User: The target is the copper ion binding protein from Zymomonas.

Target sequence: MTRLIIQVDGMHCEHCVKAIENGLGQLDGITEVKVSLKNKAVTVDYSAEKITEEAIRKEIEDLGYEVQG

Starting nanobody, numbered sequentially along the chain: QVQLVESGGGLVQAGGSLRLSCAASGFTDRIAIMAWFRRAPGKEREFVAAIIVRTDNAFYTDSVKGRFTISRDHAKNTVSLQMNSLRPEDTAVYYCATKVKGSKDDYWGQGTRVTVSA

Predicted complex (target, then binder):
């Protein structure tokens, strides 16, 4: 399985954590999501044969957060 | 440029139900998440429930799961919170909030008071 660490702006509060974890966790191929408000980072464990890094980044942006890099 | 107006708060006996509504106006096309927060007297504001606009995926803080239901009217940009089996500890001012795609800041309503008596 593959791990992706994404820097994300716009995460100011606890609902951001829940929104990202639940939004990403609904996608087929996501096995674990961890959000760090302190580090402004989202760590995603996923199955590359089911979902792409680009789809993960797009979901975060569709939730209203800014992906860095 | 999103304005939020909450309604539906009031006084209710423990075990009772209330339905809160929040109407969004202004530039609502880019709202990504609609949510409810609450602030009890002497406590910090806490997350209650949210719904992702694109998917209608809803999620809740643990203390309200099974009792509260968040739902959305797609045509009216209205989010509702059905609160069942209310408890005295649910007493709080309930705030509607939104996350708007492309905005650095969240938008907040003025709040609606819910009081649950024993």
């Amino acid at each position: 399985m593959t791990r992706l660490i994404i820097q994300v702006d716009g995460m100011h509060c606890e609902h951001c954590v829940k929104a990202i974890e639940n939004g990403l966790g609904q996608l087929d191929g996501i096995t674990e999501v961890k959000v760090s408000l302190k580090n402004k980072a989202v760590t995603v464990d996923y199955s590359a044969e089911k979902i792409t890094e680009e789809a993960i980044r797009k979901e975060i942006e569709d939730l209203g957060y800014e992906v860095q890099g | 440029q999103v304005q939020l107006v909450e309604s539906g708060g009031g006084l209710v006996q423990a075990g009772g139900s209330l339905r809160l509504s929040c109407a969004a106006s202004g530039f609502t096309d880019r709202i990504a998440i609609m949510a409810w927060f609450r602030r009890a007297p002497g406590k910090e504001r806490e997350f209650v429930a949210a719904i992702i606009v694109r998917t209608d995926n809803a999620f809740y803080t643990d203390s309200v799961k099974g009792r509260f239901t968040i739902s959305r009217d797609h045509a009216k940009n209205t989010v509702s919170l059905q609160m069942n089996s209310l408890r005295p500890e649910d007493t709080a001012v309930y705030y509607c909030a939104t996350k708007v795609k492309g905005s650095k800041d969240d938008y907040w309503g003025q709040g609606t008071r819910v009081t649950v008596s024993a």

Advisor: All structures and outcomes here are model predictions, and none has been checked by experiment.

User: Would the binder bind better or worse after swapping lysine 101 to leucine?

Advisor: Far worse, by prediction. In the starting design, our first baseline, Lys101 in CDR3 forms a salt bridge with target Asp62 and rests against Gly64. Leucine cannot pair with that charge, which may be why the variant has no reliable placement on the target.

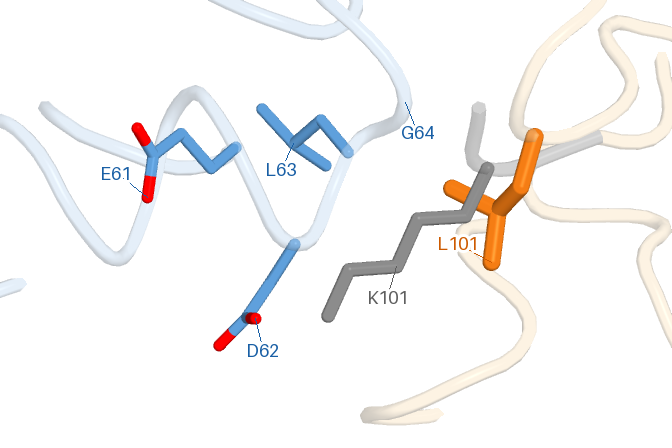
Lysine 101 to leucine, with the old side chain gray, the new one orange, and target residues including Asp62 and Gly64 blue. Throughout, dashed lines are the polar contacts of just the one model drawn; the text goes by what most predictions agree on, which may be fewer bonds.

User: Estimate whether isoleucine 33 to leucine, with lysine 99 to alanine, improves, impairs or maintains binding.

Advisor: It likely impairs binding severely. Ile33 in CDR1 and Lys99 in CDR3 both meet target Tyr65, and the lysine also touches Gly64 and hydrogen-bonds to the Gly10 backbone. With both replaced, no convincing complex emerges, and either swap could be responsible.

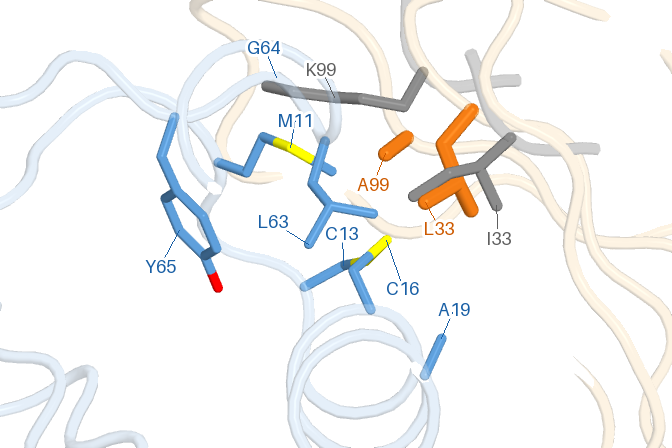
Isoleucine 33 to leucine and lysine 99 to alanine, near target Leu63, Gly64 and Tyr65.

User: Compared with the baseline, does lysine 104 to alanine improve binding?

Advisor: No, predicted binding declines sharply, and the binder's position becomes uncertain. Lys104 in CDR3 hydrogen-bonds to target His12 through its backbone, which alanine also has, so this contact does not explain the loss.

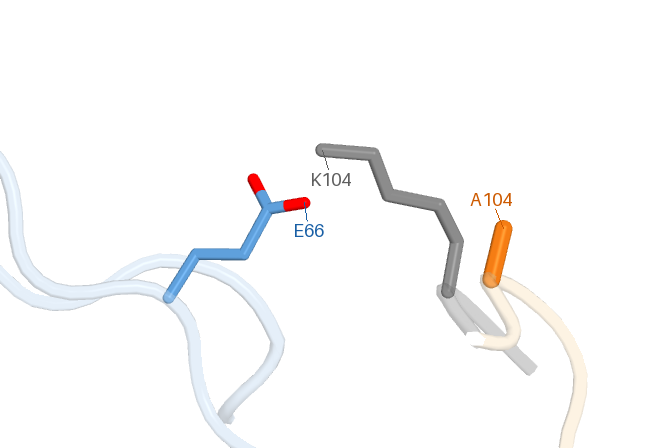
Lysine 104 to alanine, shown with target Glu66.

User: Would binding be better or worse after isoleucine 33 to threonine and aspartate 106 to glycine?

Advisor: Better, the model suggests. Binder position 33 trades its contact with target Tyr65 for a hydrogen bond to the Leu63 backbone, something isoleucine's side chain cannot offer. In CDR3, Asp106 only grazes target Cys13 and His15, and Gly106 has no lasting partner.

The binder also shifts. Its Phe47 leaves target His15 and gains Asn22, its Ile52 gains Asp62, and its Ala32 eases off Leu63. Its Arg54 loses a salt bridge to target Glu59 and approaches the positive Lys58. Neither swap can take sole credit, and both enter the baseline.

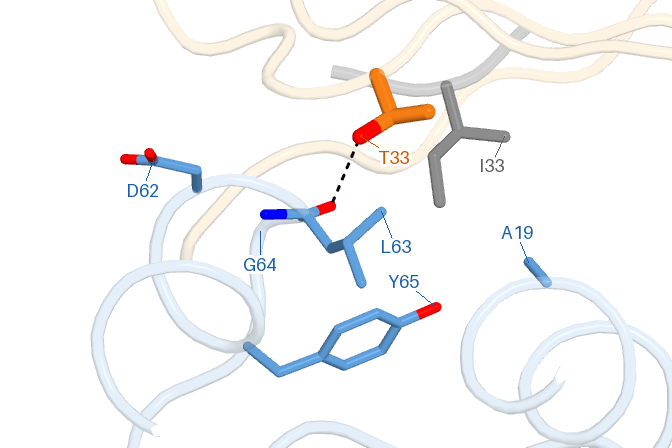
Isoleucine 33 to threonine, near target Asp62, Leu63 and Tyr65.

User: Estimate the effect on binding of isoleucine 52 to asparagine plus arginine 54 to tryptophan.

Advisor: They likely impair it greatly. In CDR2, Ile52 lies against target Asp62 and Leu63, while Arg54 forms a salt bridge with Asp62. Losing a hydrophobic side chain and a charge together may explain why no dependable binding position is found.

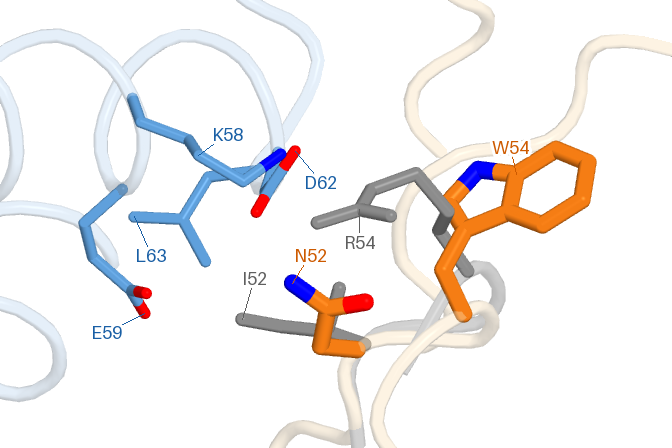
Isoleucine 52 to asparagine and arginine 54 to tryptophan, beside target Lys58, Glu59, Asp62 and Leu63.

User: Does the isoleucine 52 to methionine variant bind better than the baseline?

Advisor: No, computed binding declines. Methionine keeps the contacts with target Asp62 and Leu63 and also reaches Glu59. The extra reach does not pay, perhaps because a flexible chain costs more to hold still than branched isoleucine.

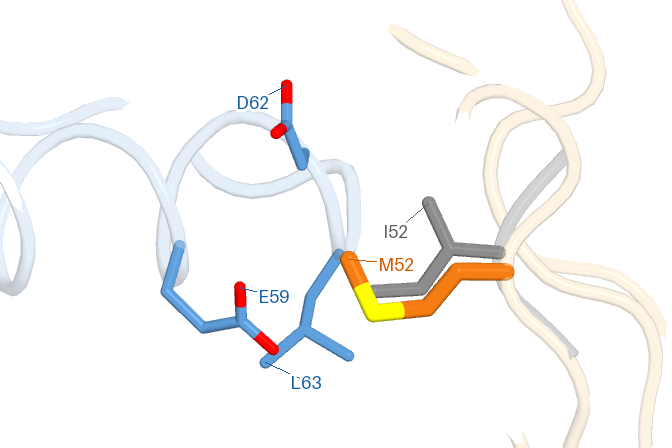
Isoleucine 52 to methionine, with target Glu59, Asp62 and Leu63.

User: Would the binder do better or worse after alanine 32 to glycine?

Advisor: Worse, according to the prediction. Either residue at this CDR1 position merely brushes target Asp62, Leu63 and Gly64, and binder Thr33 even gains contact with Leu63. The contacts give no clear cause, though glycine may loosen the loop.

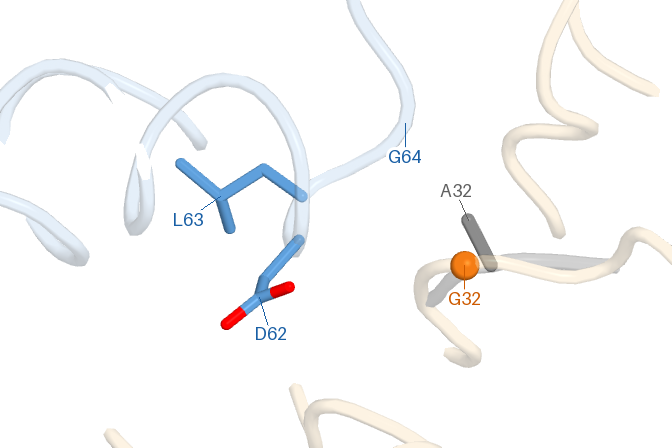
Alanine 32 to glycine, near target Asp62, Leu63 and Gly64.

User: Estimate whether arginine 54 to lysine, with phenylalanine 59 to arginine, helps or harms binding.

Advisor: It likely harms it. Lys54 keeps the salt bridge to target Asp62 but sits less snugly against it. Phe59 in CDR2 covers target Asn22, Gly23, Gln26 and Leu63. Arg59 gives up Asn22 and Leu63 while adding a salt bridge to Glu59 and a hydrogen bond to the Gly23 backbone. These polar links apparently do not offset what the pair loses.

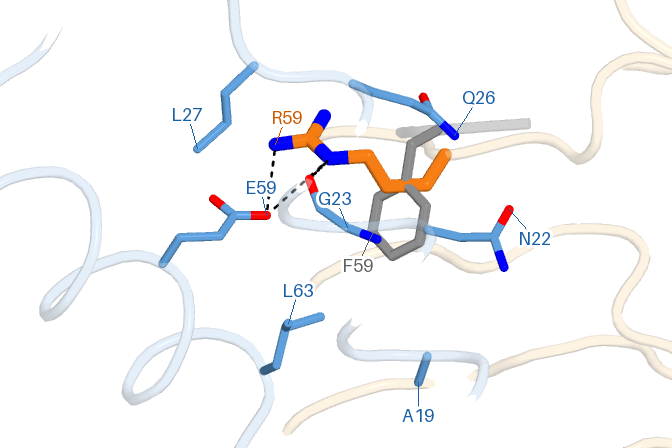
Phenylalanine 59 to arginine, among target Asn22, Gly23, Glu59 and Leu63.

User: Against the baseline, does lysine 99 to phenylalanine improve binding?

Advisor: No, modelled binding falls steeply. Lys99 lies along target Gly64 and Tyr65, whereas the variant finds no trustworthy fit. A rigid ring with no polar tip may be poorly suited to this spot beside the target's loops.

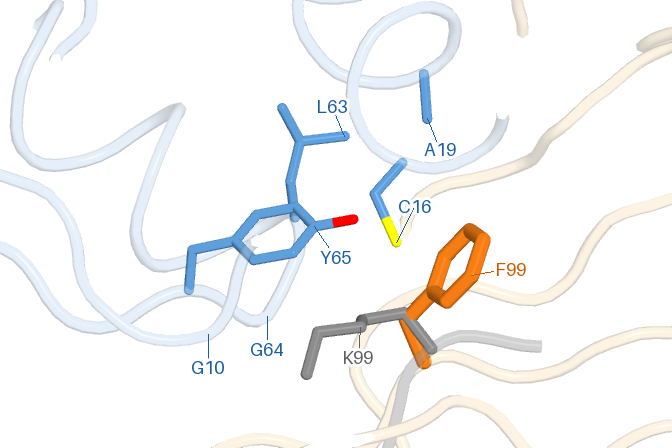
Lysine 99 to phenylalanine, near target Gly10, Gly64 and Tyr65.

User: Would binding be better or worse after lysine 99 to tyrosine and aspartate 105 to asparagine?

Advisor: Worse, in the model. Tyr99 retains the contacts with target Gly64 and Tyr65, but CDR3 position 105 loses its faint touch on His12, and binder Arg54 fits less closely against Asp62. This variant alone cannot separate the two swaps.

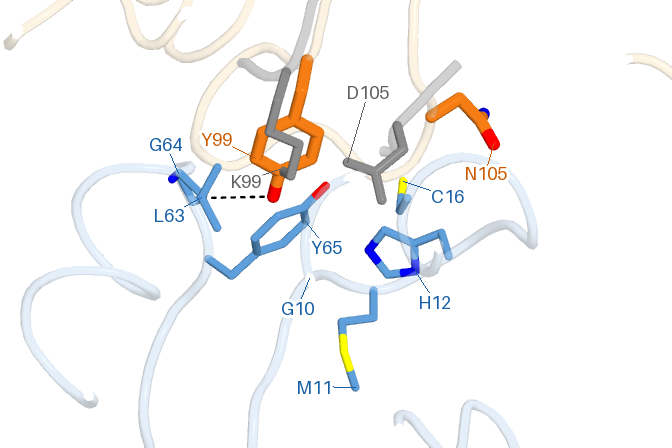
Lysine 99 to tyrosine and aspartate 105 to asparagine, with target His12, Gly64 and Tyr65.

User: Estimate how isoleucine 52 to threonine and phenylalanine 59 to serine affect binding.

Advisor: They likely impair it. Thr52 keeps target Leu63 but loses Asp62, and Ser59 holds only Asn22 from the ring's former patch. Binder Asn57 gains a hydrogen bond to target Glu59, while binder Arg54 loosens against Asp62. The smaller, polar pair probably covers too little of the target's helices.

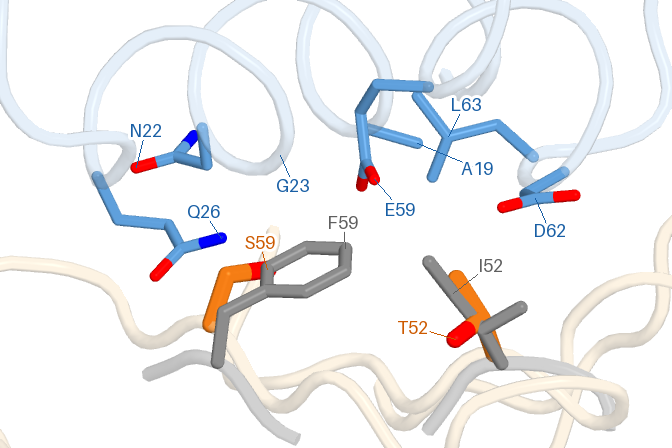
Isoleucine 52 to threonine and phenylalanine 59 to serine, near target Asn22, Asp62 and Leu63.

User: Does phenylalanine 59 to aspartate improve on the baseline?

Advisor: No, expected binding drops heavily, and no credible bound arrangement remains. The swap removes the ring spanning target Asn22, Gly23, Gln26 and Leu63, and its negative charge may also repel target Glu59.

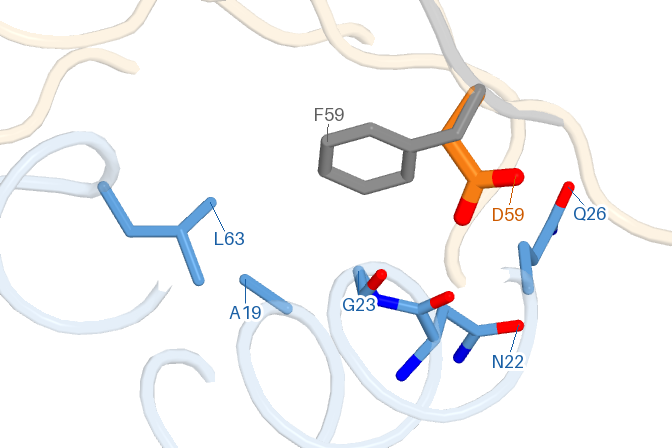
Phenylalanine 59 to aspartate, laid onto the earlier design's pose, with target Asn22, Gly23, Gln26 and Leu63.

User: Would the binder bind better or worse after phenylalanine 59 to lysine?

Advisor: Worse, by prediction. Like arginine here, lysine pairs with target Glu59, hydrogen-bonds to the Gly23 backbone and keeps Gln26, but abandons Asn22 and Leu63. As a lone swap, it suggests that the broad aromatic face is worth more at this position than a salt bridge.

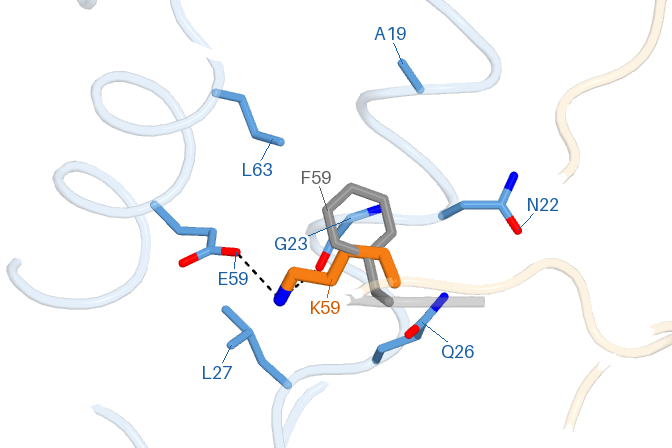
Phenylalanine 59 to lysine, among target Gly23, Gln26, Glu59 and Leu63.

User: Estimate whether threonine 33 to isoleucine, with lysine 101 to arginine, improves, impairs or maintains binding.

Advisor: It likely impairs binding. Ile33 loses the hydrogen bond to the target's Leu63 backbone and only skims the surface. Arg101 settles against target Asp62, where Lys101 has just glancing contact with Glu61 and Gly64. The binder shifts, taking its Phe47 off target Asn22 and its Ile52 off Asp62. Thr33 may help set the baseline's orientation, though the second swap clouds that inference.

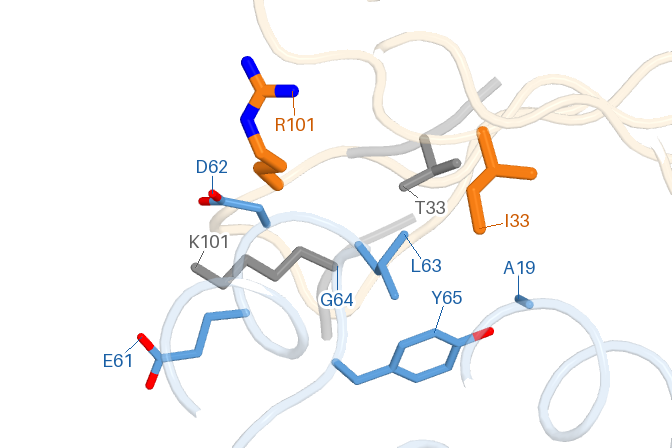
Threonine 33 to isoleucine and lysine 101 to arginine, near target Glu61, Asp62, Leu63 and Tyr65.

User: Compared with the baseline, does lysine 99 to tyrosine alone improve binding?

Advisor: No, predicted binding declines. Tyrosine keeps target Gly64 and Tyr65, adds Gly10 and Cys16, and hydrogen-bonds to the Gly10 backbone, while binder Arg54 loses some contact with Asp62. Its hydroxyl may explain why it fares less badly than phenylalanine, but neither ring matches lysine.

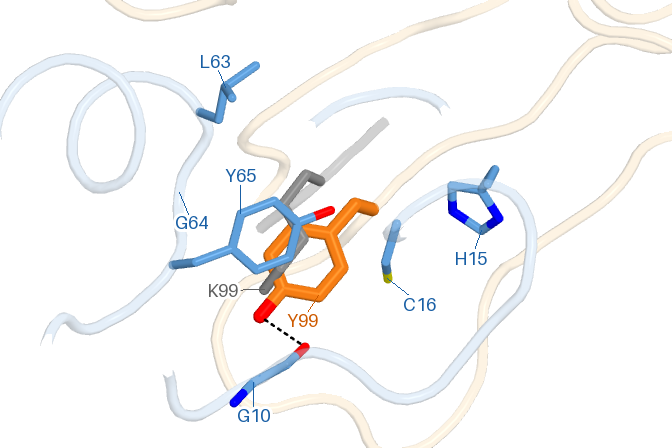
Lysine 99 to tyrosine, with target Gly10, Cys16, Gly64 and Tyr65.

User: Would binding be better or worse after asparagine 57 to arginine?

Advisor: Far better, the model predicts. Asn57 in CDR2 has no consistent partner in the baseline. The longer arginine forms a salt bridge with target Glu59, hydrogen-bonds to the Gly23 backbone and leans on Leu27. Arginine and lysine make the same polar links from binder position 59, but at the cost of the ring. Here Phe59 stays, giving up only target Gln26, which plausibly explains the difference. Arg57 joins the baseline.

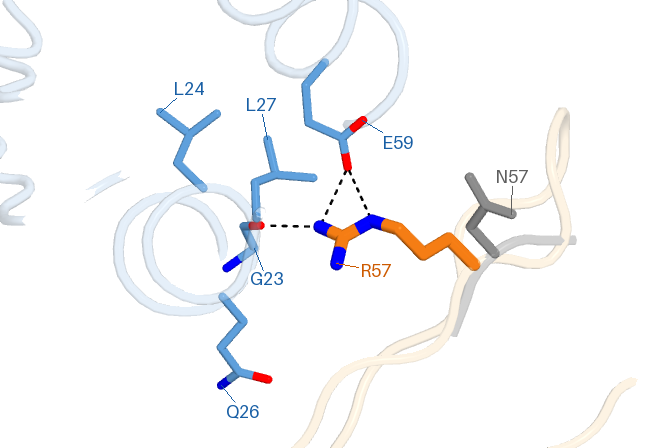
Asparagine 57 to arginine, beside target Gly23, Leu27 and Glu59.

User: Estimate the effect of arginine 57 to asparagine together with lysine 104 to valine.

Advisor: They likely impair binding severely. Asn57 loses the arginine's contacts and scarcely reaches target Gln26. Val104 touches target His12 as the lysine does, while binder Lys99 loses a hydrogen bond it makes to the Gly10 backbone in this baseline. The previous variant points to position 57 as the probable main cause, leaving valine's share unknown.

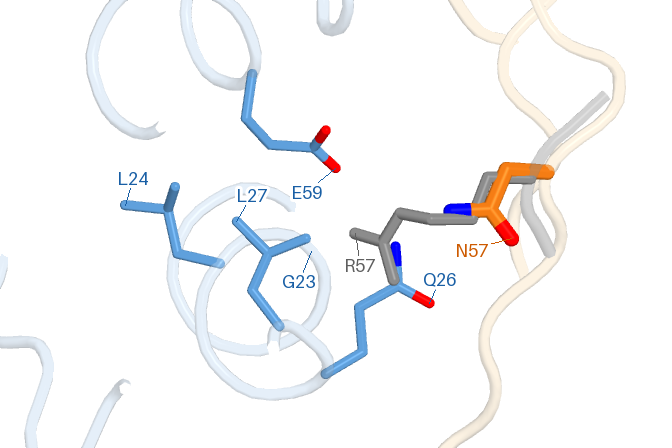
Arginine 57 to asparagine, near target Gly23, Gln26, Leu27 and Glu59.

User: Does the glycine 106 to phenylalanine variant bind better than the baseline?

Advisor: Yes, computed binding improves. Where glycine offers no side chain, the ring nestles against target His15, Cys16 and Ala19, probably burying helix surface that is otherwise left open. Binder Asp105 gains contact with target Cys13, and binder Lys99 moves its hydrogen bond from the backbone of Gly10 to that of Gly64. Phe106 is kept.

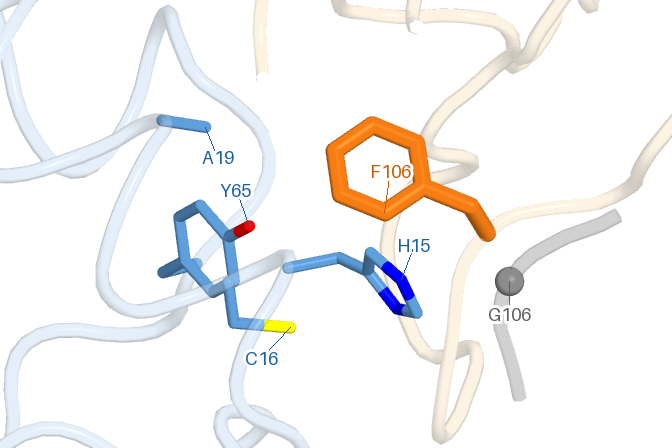
Glycine 106 to phenylalanine, with target His15, Cys16 and Ala19.

User: Would the binder bind better or worse after arginine 54 to aspartate?

Advisor: Worse, by prediction. The swap removes a positive charge near target Lys58, but replaces the salt bridge to Asp62 with two neighbouring negative charges. Attraction to Asp62 seems to matter more, so Arg54 stays.

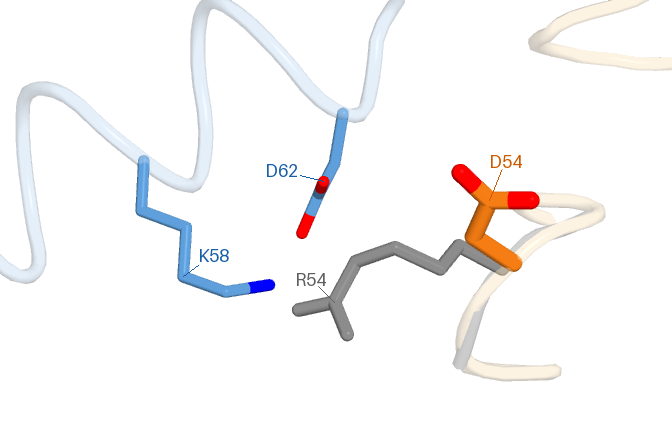
Arginine 54 to aspartate, beside target Lys58 and Asp62.

User: Which design comes out best overall?

Advisor: The one with isoleucine 33 to threonine, asparagine 57 to arginine, and aspartate 106 to phenylalanine by way of glycine. It is predicted to bind far better than the start, and its interface is modelled with confidence.

Final sequence: QVQLVESGGGLVQAGGSLRLSCAASGFTDRIATMAWFRRAPGKEREFVAAIIVRTDRAFYTDSVKGRFTISRDHAKNTVSLQMNSLRPEDTAVYYCATKVKGSKDFYWGQGTRVTVSA

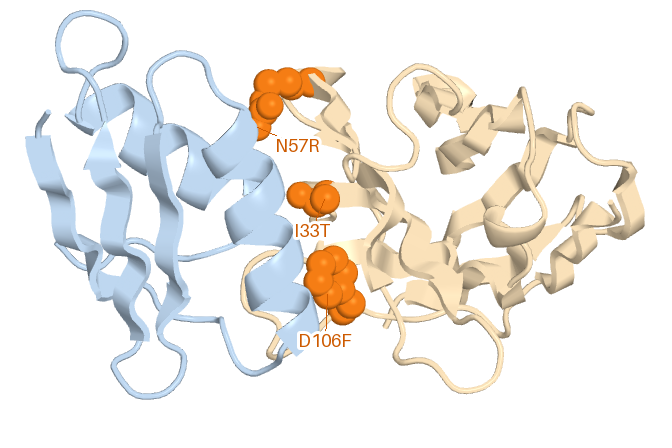
The final complex, with the target pale blue, the binder pale orange, and side chains that differ from the start as orange spheres.

User: What does this target want from a binder?

Advisor: The predictions favor long, positive side chains facing the target's acidic helix, with binder Arg57 reaching Glu59 and binder Arg54 pairing with Asp62. They also favor hydrophobic cover from the binder: Phe59 over target Asn22, Gly23 and Leu63, Ile52 against Asp62 and Leu63, and Phe106 on His15, Cys16 and Ala19. The binder's small, polar Thr33 and flexible Lys99 hydrogen-bond to the target backbone at Leu63 and Gly64. Its framework contributes too, with Phe37 and Trp108 at target His15, Phe47 at Asn22, and the backbone of Tyr60 at Gln26.

On the binder, the predictions argue against aspartate at 54 or 59, trading the ring at 59 for a positive charge, aromatic rings at 99, methionine at 52 and glycine at 32. They also support keeping Lys101 and Lys104, at least in the starting design. Extra contacts alone are no guide: here they pay most clearly when they come from idle positions and leave the useful side chains in place.